# Editing a minibinder against an Actinomycetes protein

The starting design is a helical, 94-residue minibinder that rests mainly its fourth helix against an unannotated Actinomycetes protein, possibly a single domain.

Target: MTWPRVDGMRSLELGSPGEMRARLNGLVIEGRKRATAGLVEEYEQEGEAFEHVGERLVLLHDDGTPAGTVEVTSVELTTFGEVPWEFAQSEGEGHRDLEHWREGHRRFWASEGREVHDDTSLLMIGIRYVG

Starting design: MSEEEEIIKRLEELYEKRKKAGLDVRKPPSSKEARKREKEALRELFSKEEREKVKEAIRKKLEERRQARAEKEPSPEESEFFLALSYYLILLNE

In silico complex, binder last:
């Protein structure tokens, strides 16, 4: 299944639907969440190219309506085990330390049926809310 | 054939050659050695002076694909190639 497009822009659906997505969208709009991570395997499975710097993405509410627009500010490849604390902090989600970030993300991806290991390929994407 | 079309054709030839040799994106670029090897292949194909033109050609191709995808789902082969292009763009920016 391909990712939705809104006004020609690729969508960005943060976290799990419901309260988590609303909170994460709010963090982006406030300027506190300035990064997100995606699994390379998901891009492969969905037939999607990586985002690129300058690309505009539409944040979505649960019902598929726009919550706002972000611009991609950076794109880097890494592995799950090599994610730096600085990136985890830029996600703005309030993790105590890198292990807390890892535990939360491993659990999140497991809830979507995706097993993550230290060598799992990961795309680190910088974002900036633009309206 | 435009210069941009020629650049994309050369990238596609590189991608197919490496895919046939088993050196494509199925071995993710998690290793520094693998990433270095891919950068070297790109640098042998394009000079330092050509680098910005190559990046621009890739960006335009990805944008064209984004717009076309709104009307028609790409084949698996097209999808793999566009993912490879986006990876090459990352490497060229390093």
């Amino acid at each position: 299944m391909t990712w939705p497009r809104v006004d020609g822009m690729r969508s960005l659906e943060l976290g799990s639907p419901g309260e988590m997505r609303a909170r994460l969208n709010g963090l982006v709009i406030e300027g506190r969440k300035r990064a997100t991570a995606g699994l390379v395997e998901e891009y492969e499975q969905e037939g999607e190219a990586f985002e690129h710097v300058g690309e505009r993405l539409v944040l979505l509410h649960d019902d598929g309506t726009p919550a706002g627009t972000v611009e991609v500010t950076s794109v880097e490849l890494t592995t799950f085990g090599e994610v730096p604390w600085e990136f985890a902090q830029s996600e703005g989600e309030g993790h105590r330390d890198l292990e807390h970030w890892r535990e939360g993300h491993r659990r999140f991806w497991a809830s979507e049926g995706r097993e993550v290991h230290d060598d799992t390929s990961l795309l680190m994407i910088g974002i900036r809310y633009v309206g | 054939m435009s210069e941009e079309e020629e650049i994309i054709k050369r990238l596609e030839e590189l991608y197919e050659k490496r895919k046939k040799a088993g050196l494509d994106v199925r071995k993710p670029p998690s290793s520094k050695e693998a990433r270095k090897r891919e950068k070297e292949a790109l640098r042998e194909l394009f000079s330092k002076e050509e680098r910005e033109k190559v990046k621009e050609a890739i960006r335009k191709k990805l944008e064209e694909r984004r717009q076309a995808r709104a009307e028609k789902e790409p084949s698996p082969e097209e999808s793999e190639f566009f993912l490879a292009l986006s990876y090459y763009l990352i490497l060229l920016n390093e």

Binder L83, S86, Y87 and I90 cover a largely nonpolar target patch including A49, F50 and L77, while binder R69 reaches target T2 and E48. All structures and binding outcomes here are computed, with no experiment behind them. Edits are always to the binder.

## Helix 3 and the flanking loops

What follows from L to F at position 62, R to Y at 69 and F to L at 82? L62 and F82 only graze the target, while R69 forms a salt bridge with target E48.

Result: The candidate is predicted to diminish binding sharply. No reliable pose emerges, so the cause is unclear, although tyrosine cannot supply arginine's charge.

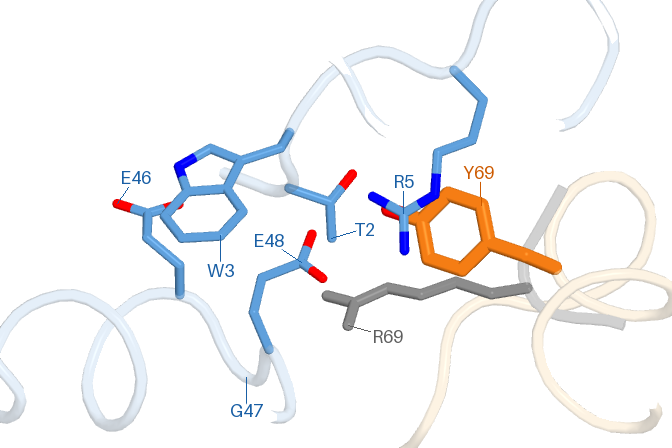
R to Y at 69, overlaid on the earlier pose near target T2, R5 and E48, with old side chains gray, new ones orange and target residues blue. Dashes in these pictures mark polar contacts in a single prediction; only those that persist from model to model count as bonds in the text.

What about Q to E at position 67 and E to Q at 94? Neither original residue holds a steady contact.

Result: The pair is predicted to boost binding and becomes the running best. Q94 brushes target E76 and L77, and binder R35 trades a hydrogen bond to target L77 for a salt bridge with target E82. Removing a negative charge near E76 may help.

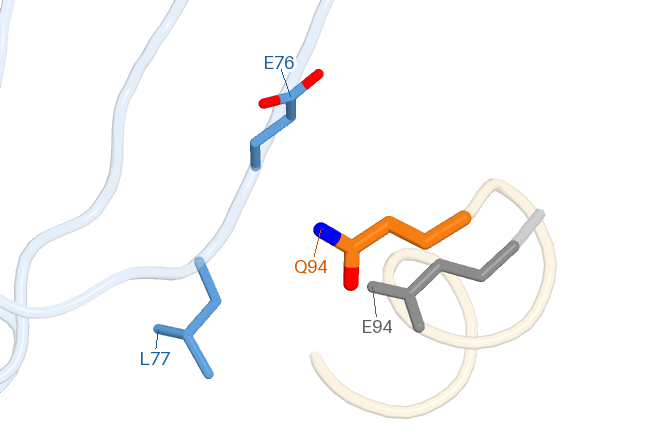
E to Q at 94, beside target E76 and L77.

Does L to V at position 23 matter? This loop leucine has no lasting contact with the target.

Result: This single edit is predicted to boost binding and is kept. Valine makes no steady contact either, so the contacts do not explain the gain.

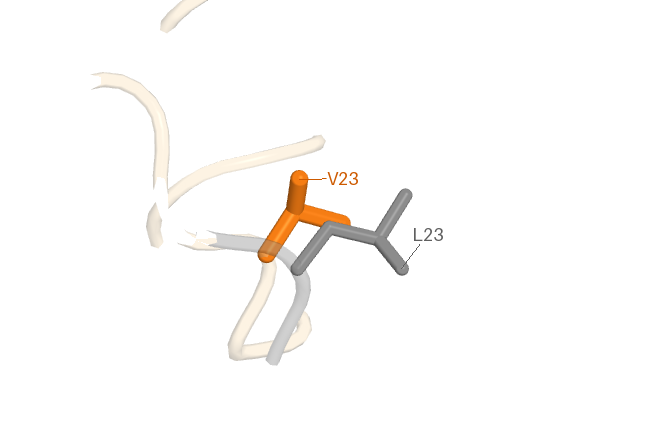
L to V at 23, with no target residue close enough to draw.

How do P to I at position 28, R to K at 65 and R to H at 69 fare? P28 lies against target V40, F50 and L77. R65 and R69 hydrogen-bond to the target's G47 backbone, and R69 pairs with target E48 but sits near the like-charged R5.

Result: Together they are predicted to boost binding, and all carry forward. I28 retains target V40 and F50 and adds a backbone hydrogen bond to E44, plausibly because it has the amide hydrogen that proline lacks. K65 loses contact, while H69 hydrogen-bonds to target T2 and R5. A mostly neutral histidine may suit R5 better.

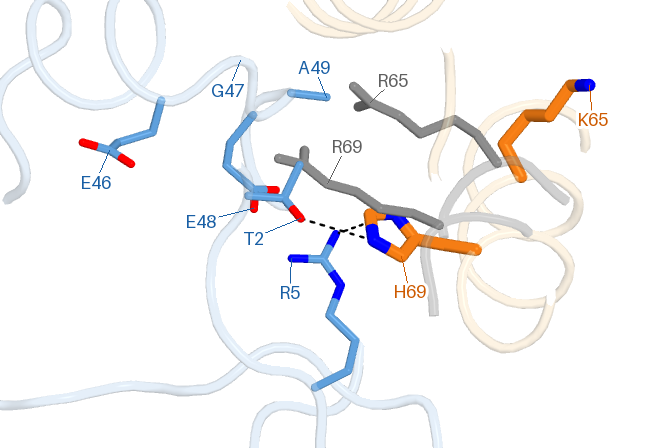
R to H at 69 and R to K at 65, near target T2, R5, G47 and E48.

## Around target E44, H52 and E82

What happens with K to E at position 27, K to S at 32 and E to L at 63? K27 leans on target E44, K32 pairs with target E82, and E63 hydrogen-bonds to target H52.

Result: These edits are predicted to diminish binding greatly, leaving no dependable pose. Losing two positive charges beside target glutamates is a plausible cause.

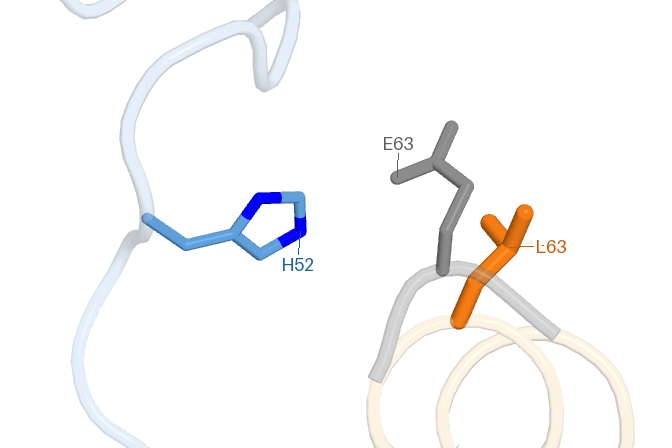
E to L at 63, with target H52.

Suppose we make I to P at position 28 and E to R at 63? I28 touches target V40, F50 and E44, and E63 bonds to target H52.

Result: The combination is predicted to diminish binding substantially. P28 touches target F50 and L77 but loses V40 and the E44 bond, and R63 finds no steady partner. Either loss could matter.

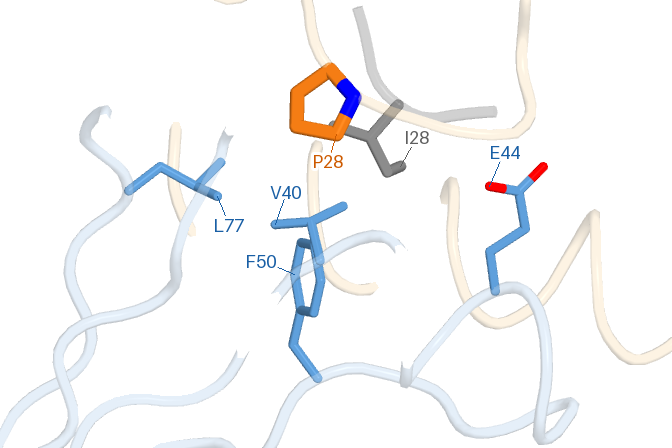
I to P at 28, among target V40, E44, F50 and L77.

What do K to S at position 27 and H to F at 69 do? K27 rests on target E44, and H69 bonds to target T2 and R5.

Result: They are predicted to diminish binding by a wide margin. Neither replacement holds a contact, perhaps because serine is too short and phenylalanine's ring lacks hydrogen-bonding atoms.

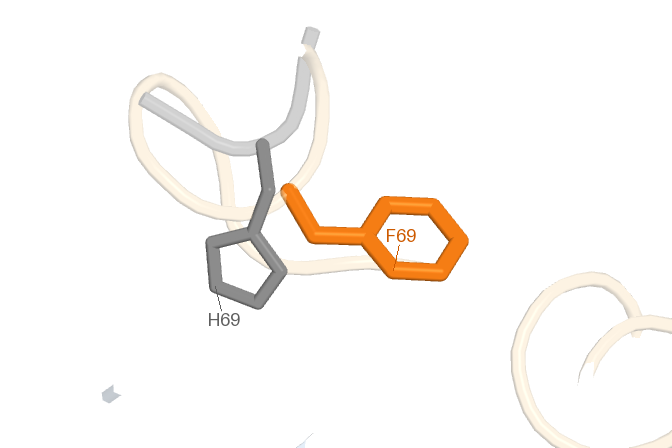
H to F at 69, the old binder overlaid on the new pose, with no target residue close enough to draw.

## Helix 4 and the surrounding contacts

How about S to K at position 30, R to G at 66 and I to V at 90? S30 skims target T79, D119 and S121. R66 contacts target G8 and E55, and I90 covers target F50, V75 and L77.

Result: The trio is predicted to boost binding and joins the running best. V90 keeps target F50 and L77, while K30 and G66 make only glancing contact. Binder E63 also loses its hydrogen bond to target H52, so the contacts leave this gain unexplained.

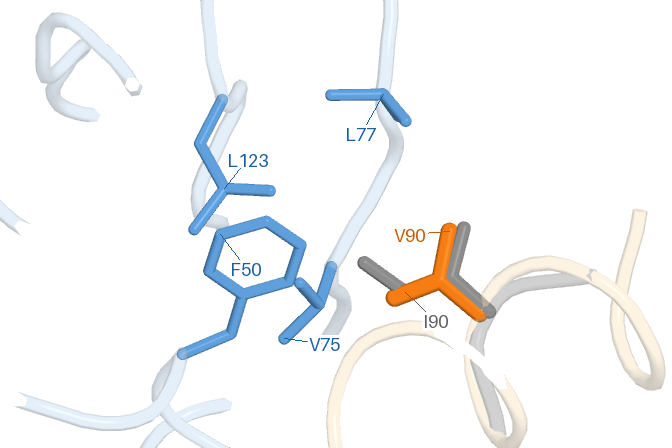
I to V at 90, near target F50, V75 and L77.

What comes of G to M at position 66 and Y to V at 87? G66 grazes target G8, and Y87 spans target F50 and L77.

Result: This candidate is predicted to diminish binding steeply. M66 reaches target R10, but V87 keeps only F50, suggesting that valine is too small to span the patch. Binder K32 also loses its salt bridge.

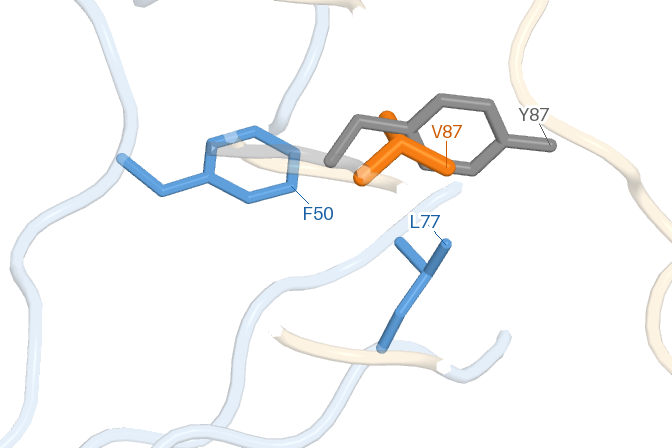
Y to V at 87, with target F50 and L77.

Consider R to F at position 26, H to A at 69 and F to Y at 82: what changes? R26 and F82 brush target E44 and A49 respectively, and H69 holds target T2 and R5.

Result: The set is predicted to diminish binding heavily. F26 loses contact, Y82 still brushes target A49, and A69 hardly reaches target R5. The missing histidine hydrogen bonds are a likely contributor.

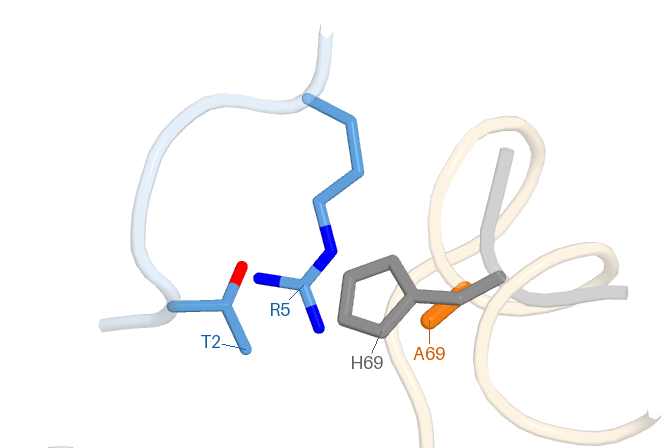
H to A at 69, near target T2 and R5.

## Binder positions 28 and 69

What if we try I to S at position 28 and H to K at 69? I28 sits on target V40 and F50, and H69 on target T2 and R5.

Result: The pair is predicted to diminish binding severely. S28 merely skims target S121, and K69 has no steady contact. Serine offers little nonpolar surface, and target R5 may repel lysine.

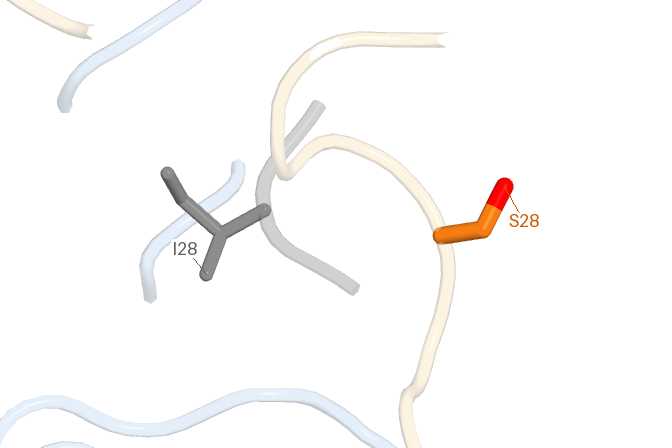
I to S at 28, the old binder overlaid on the new pose, with no target residue close enough to draw.

And with I to Y at position 28 and H to L at 69? The same contacts are in play.

Result: These edits are predicted to diminish binding markedly. Y28 lies on target L77 instead of V40 and F50, and L69 only brushes its neighbours. Tyrosine may be too bulky here, and leucine's side chain cannot hydrogen-bond.

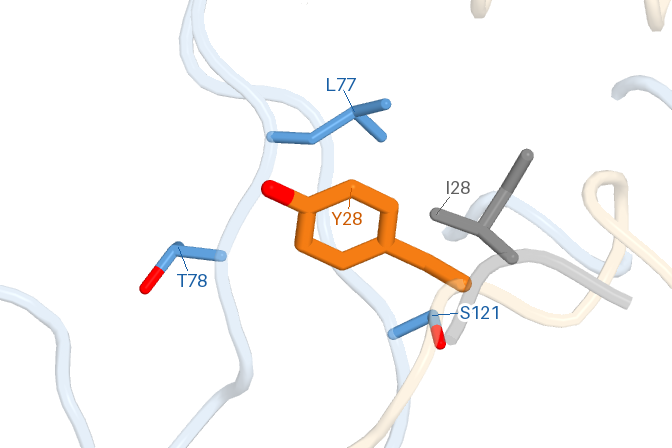
I to Y at 28, the old binder overlaid on the new pose, near target L77, T78 and S121.

## The central patch and helix 2

Where do E to T at position 63, A to F at 70 and L to R at 83 lead? E63 touches target H52, A70 grazes target G8, and L83 nestles against target E44, A49 and F50.

Result: The candidate is predicted to diminish binding drastically. T63 only skims target H52, and R83 leaves F50 for G47, E48 and A49. F70 meets target R5 and G8 while binder H69 loses its hydrogen bonds. Both crowding and lost nonpolar packing could contribute.

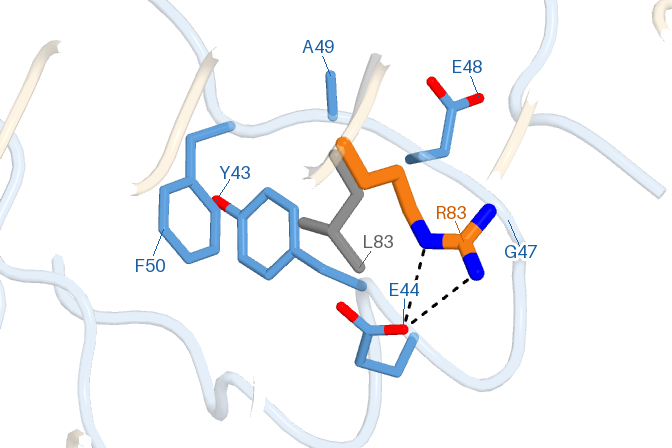
L to R at 83, among target E44, G47, E48, A49 and F50.

What is the effect of I to E at position 28 and K to P at 32? I28 covers target V40 and F50, and K32 pairs with target E82.

Result: They are predicted to diminish binding greatly, and no credible pose appears. Glutamate probably suits the nonpolar patch poorly, while proline removes a charge and may distort helix 2.

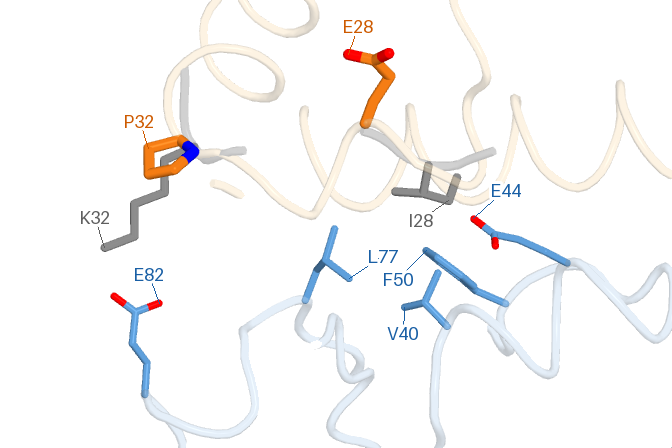
I to E at 28 and K to P at 32, overlaid on the earlier pose near target V40, F50 and E82.

How do K to D at position 32 and E to S at 63 compare? K32 bridges to target E82, and E63 rests against target H52.

Result: The pair is predicted to diminish binding sharply. S63 hydrogen-bonds to target H52, but D32 holds no contact, possibly repelled by target E82. Binder R35 also lets go of target L77 and S121.

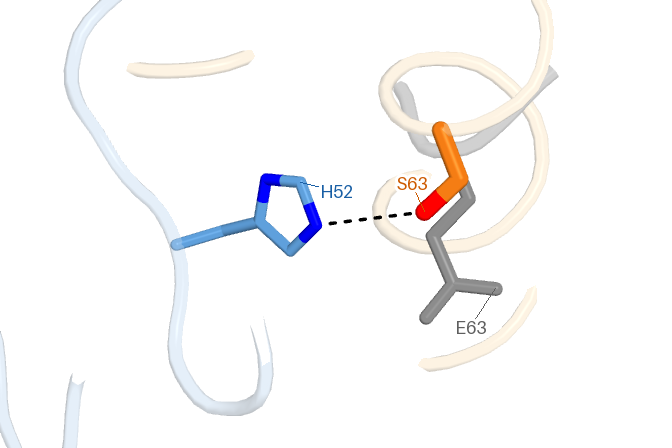
E to S at 63, with target H52.

What about K to H at position 32, R to F at 35 and S to N at 79? K32 pairs with target E82, R35 contacts target L77 and S121, and S79 hydrogen-bonds to the target's G47 backbone.

Result: The three are predicted to diminish binding substantially. H32 just grazes target T79 and E82, F35 lies on L77 and T78, and N79 touches G47 without bonding. The lost polar links may outweigh the new packing.

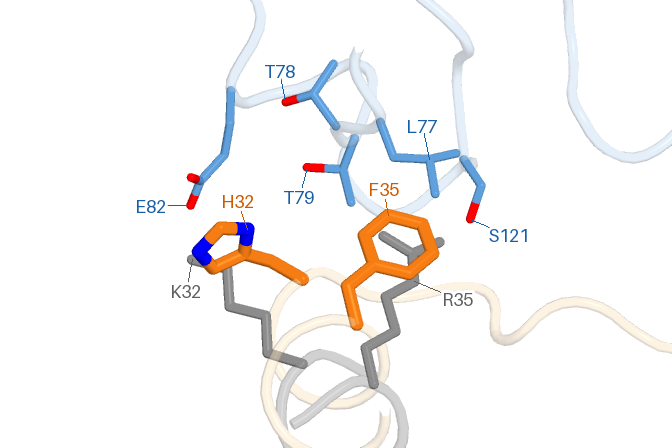
R to F at 35 and K to H at 32, near target L77, T78, E82 and S121.

## What this target wants

The best design overall carries V23, I28, K30, K65, G66, E67, H69, V90 and Q94. It has a confidently modelled interface and is predicted to bind far better than the start.

Final design: MSEEEEIIKRLEELYEKRKKAGVDVRKIPKSKEARKREKEALRELFSKEEREKVKEAIRKKLEEKGEAHAEKEPSPEESEFFLALSYYLVLLNQ

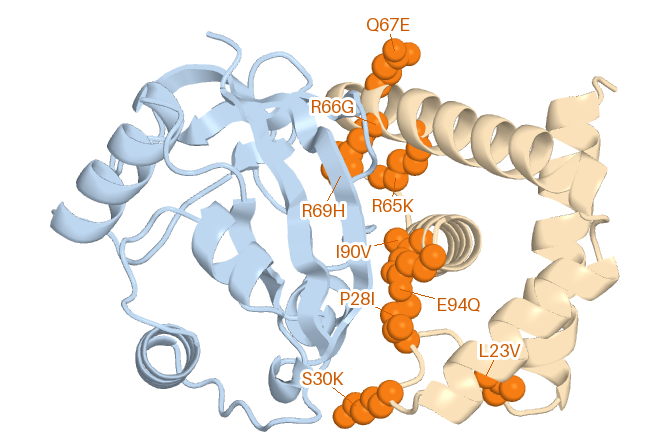
The whole final complex, target pale blue and binder pale orange, with side chains that differ from the start as orange spheres.

The predictions favor covering target F50 and its neighbours with binder I28, L83, Y87 and V90: aliphatic side chains plus one broad aromatic ring. Around them, small serines at 79 and 86 bond to the target backbone, H69 bonds to target T2 and R5, K32 pairs with target E82, and R35 reaches target S121. Binder K27 and a neutral Q94 sit near acidic target residues.

The predictions argue against removing the positive charge at 32, putting nonpolar residues or lysine at 69, introducing charge at 28 or 83, and shrinking 87. Because these edits all came in groups, each preference remains an inference.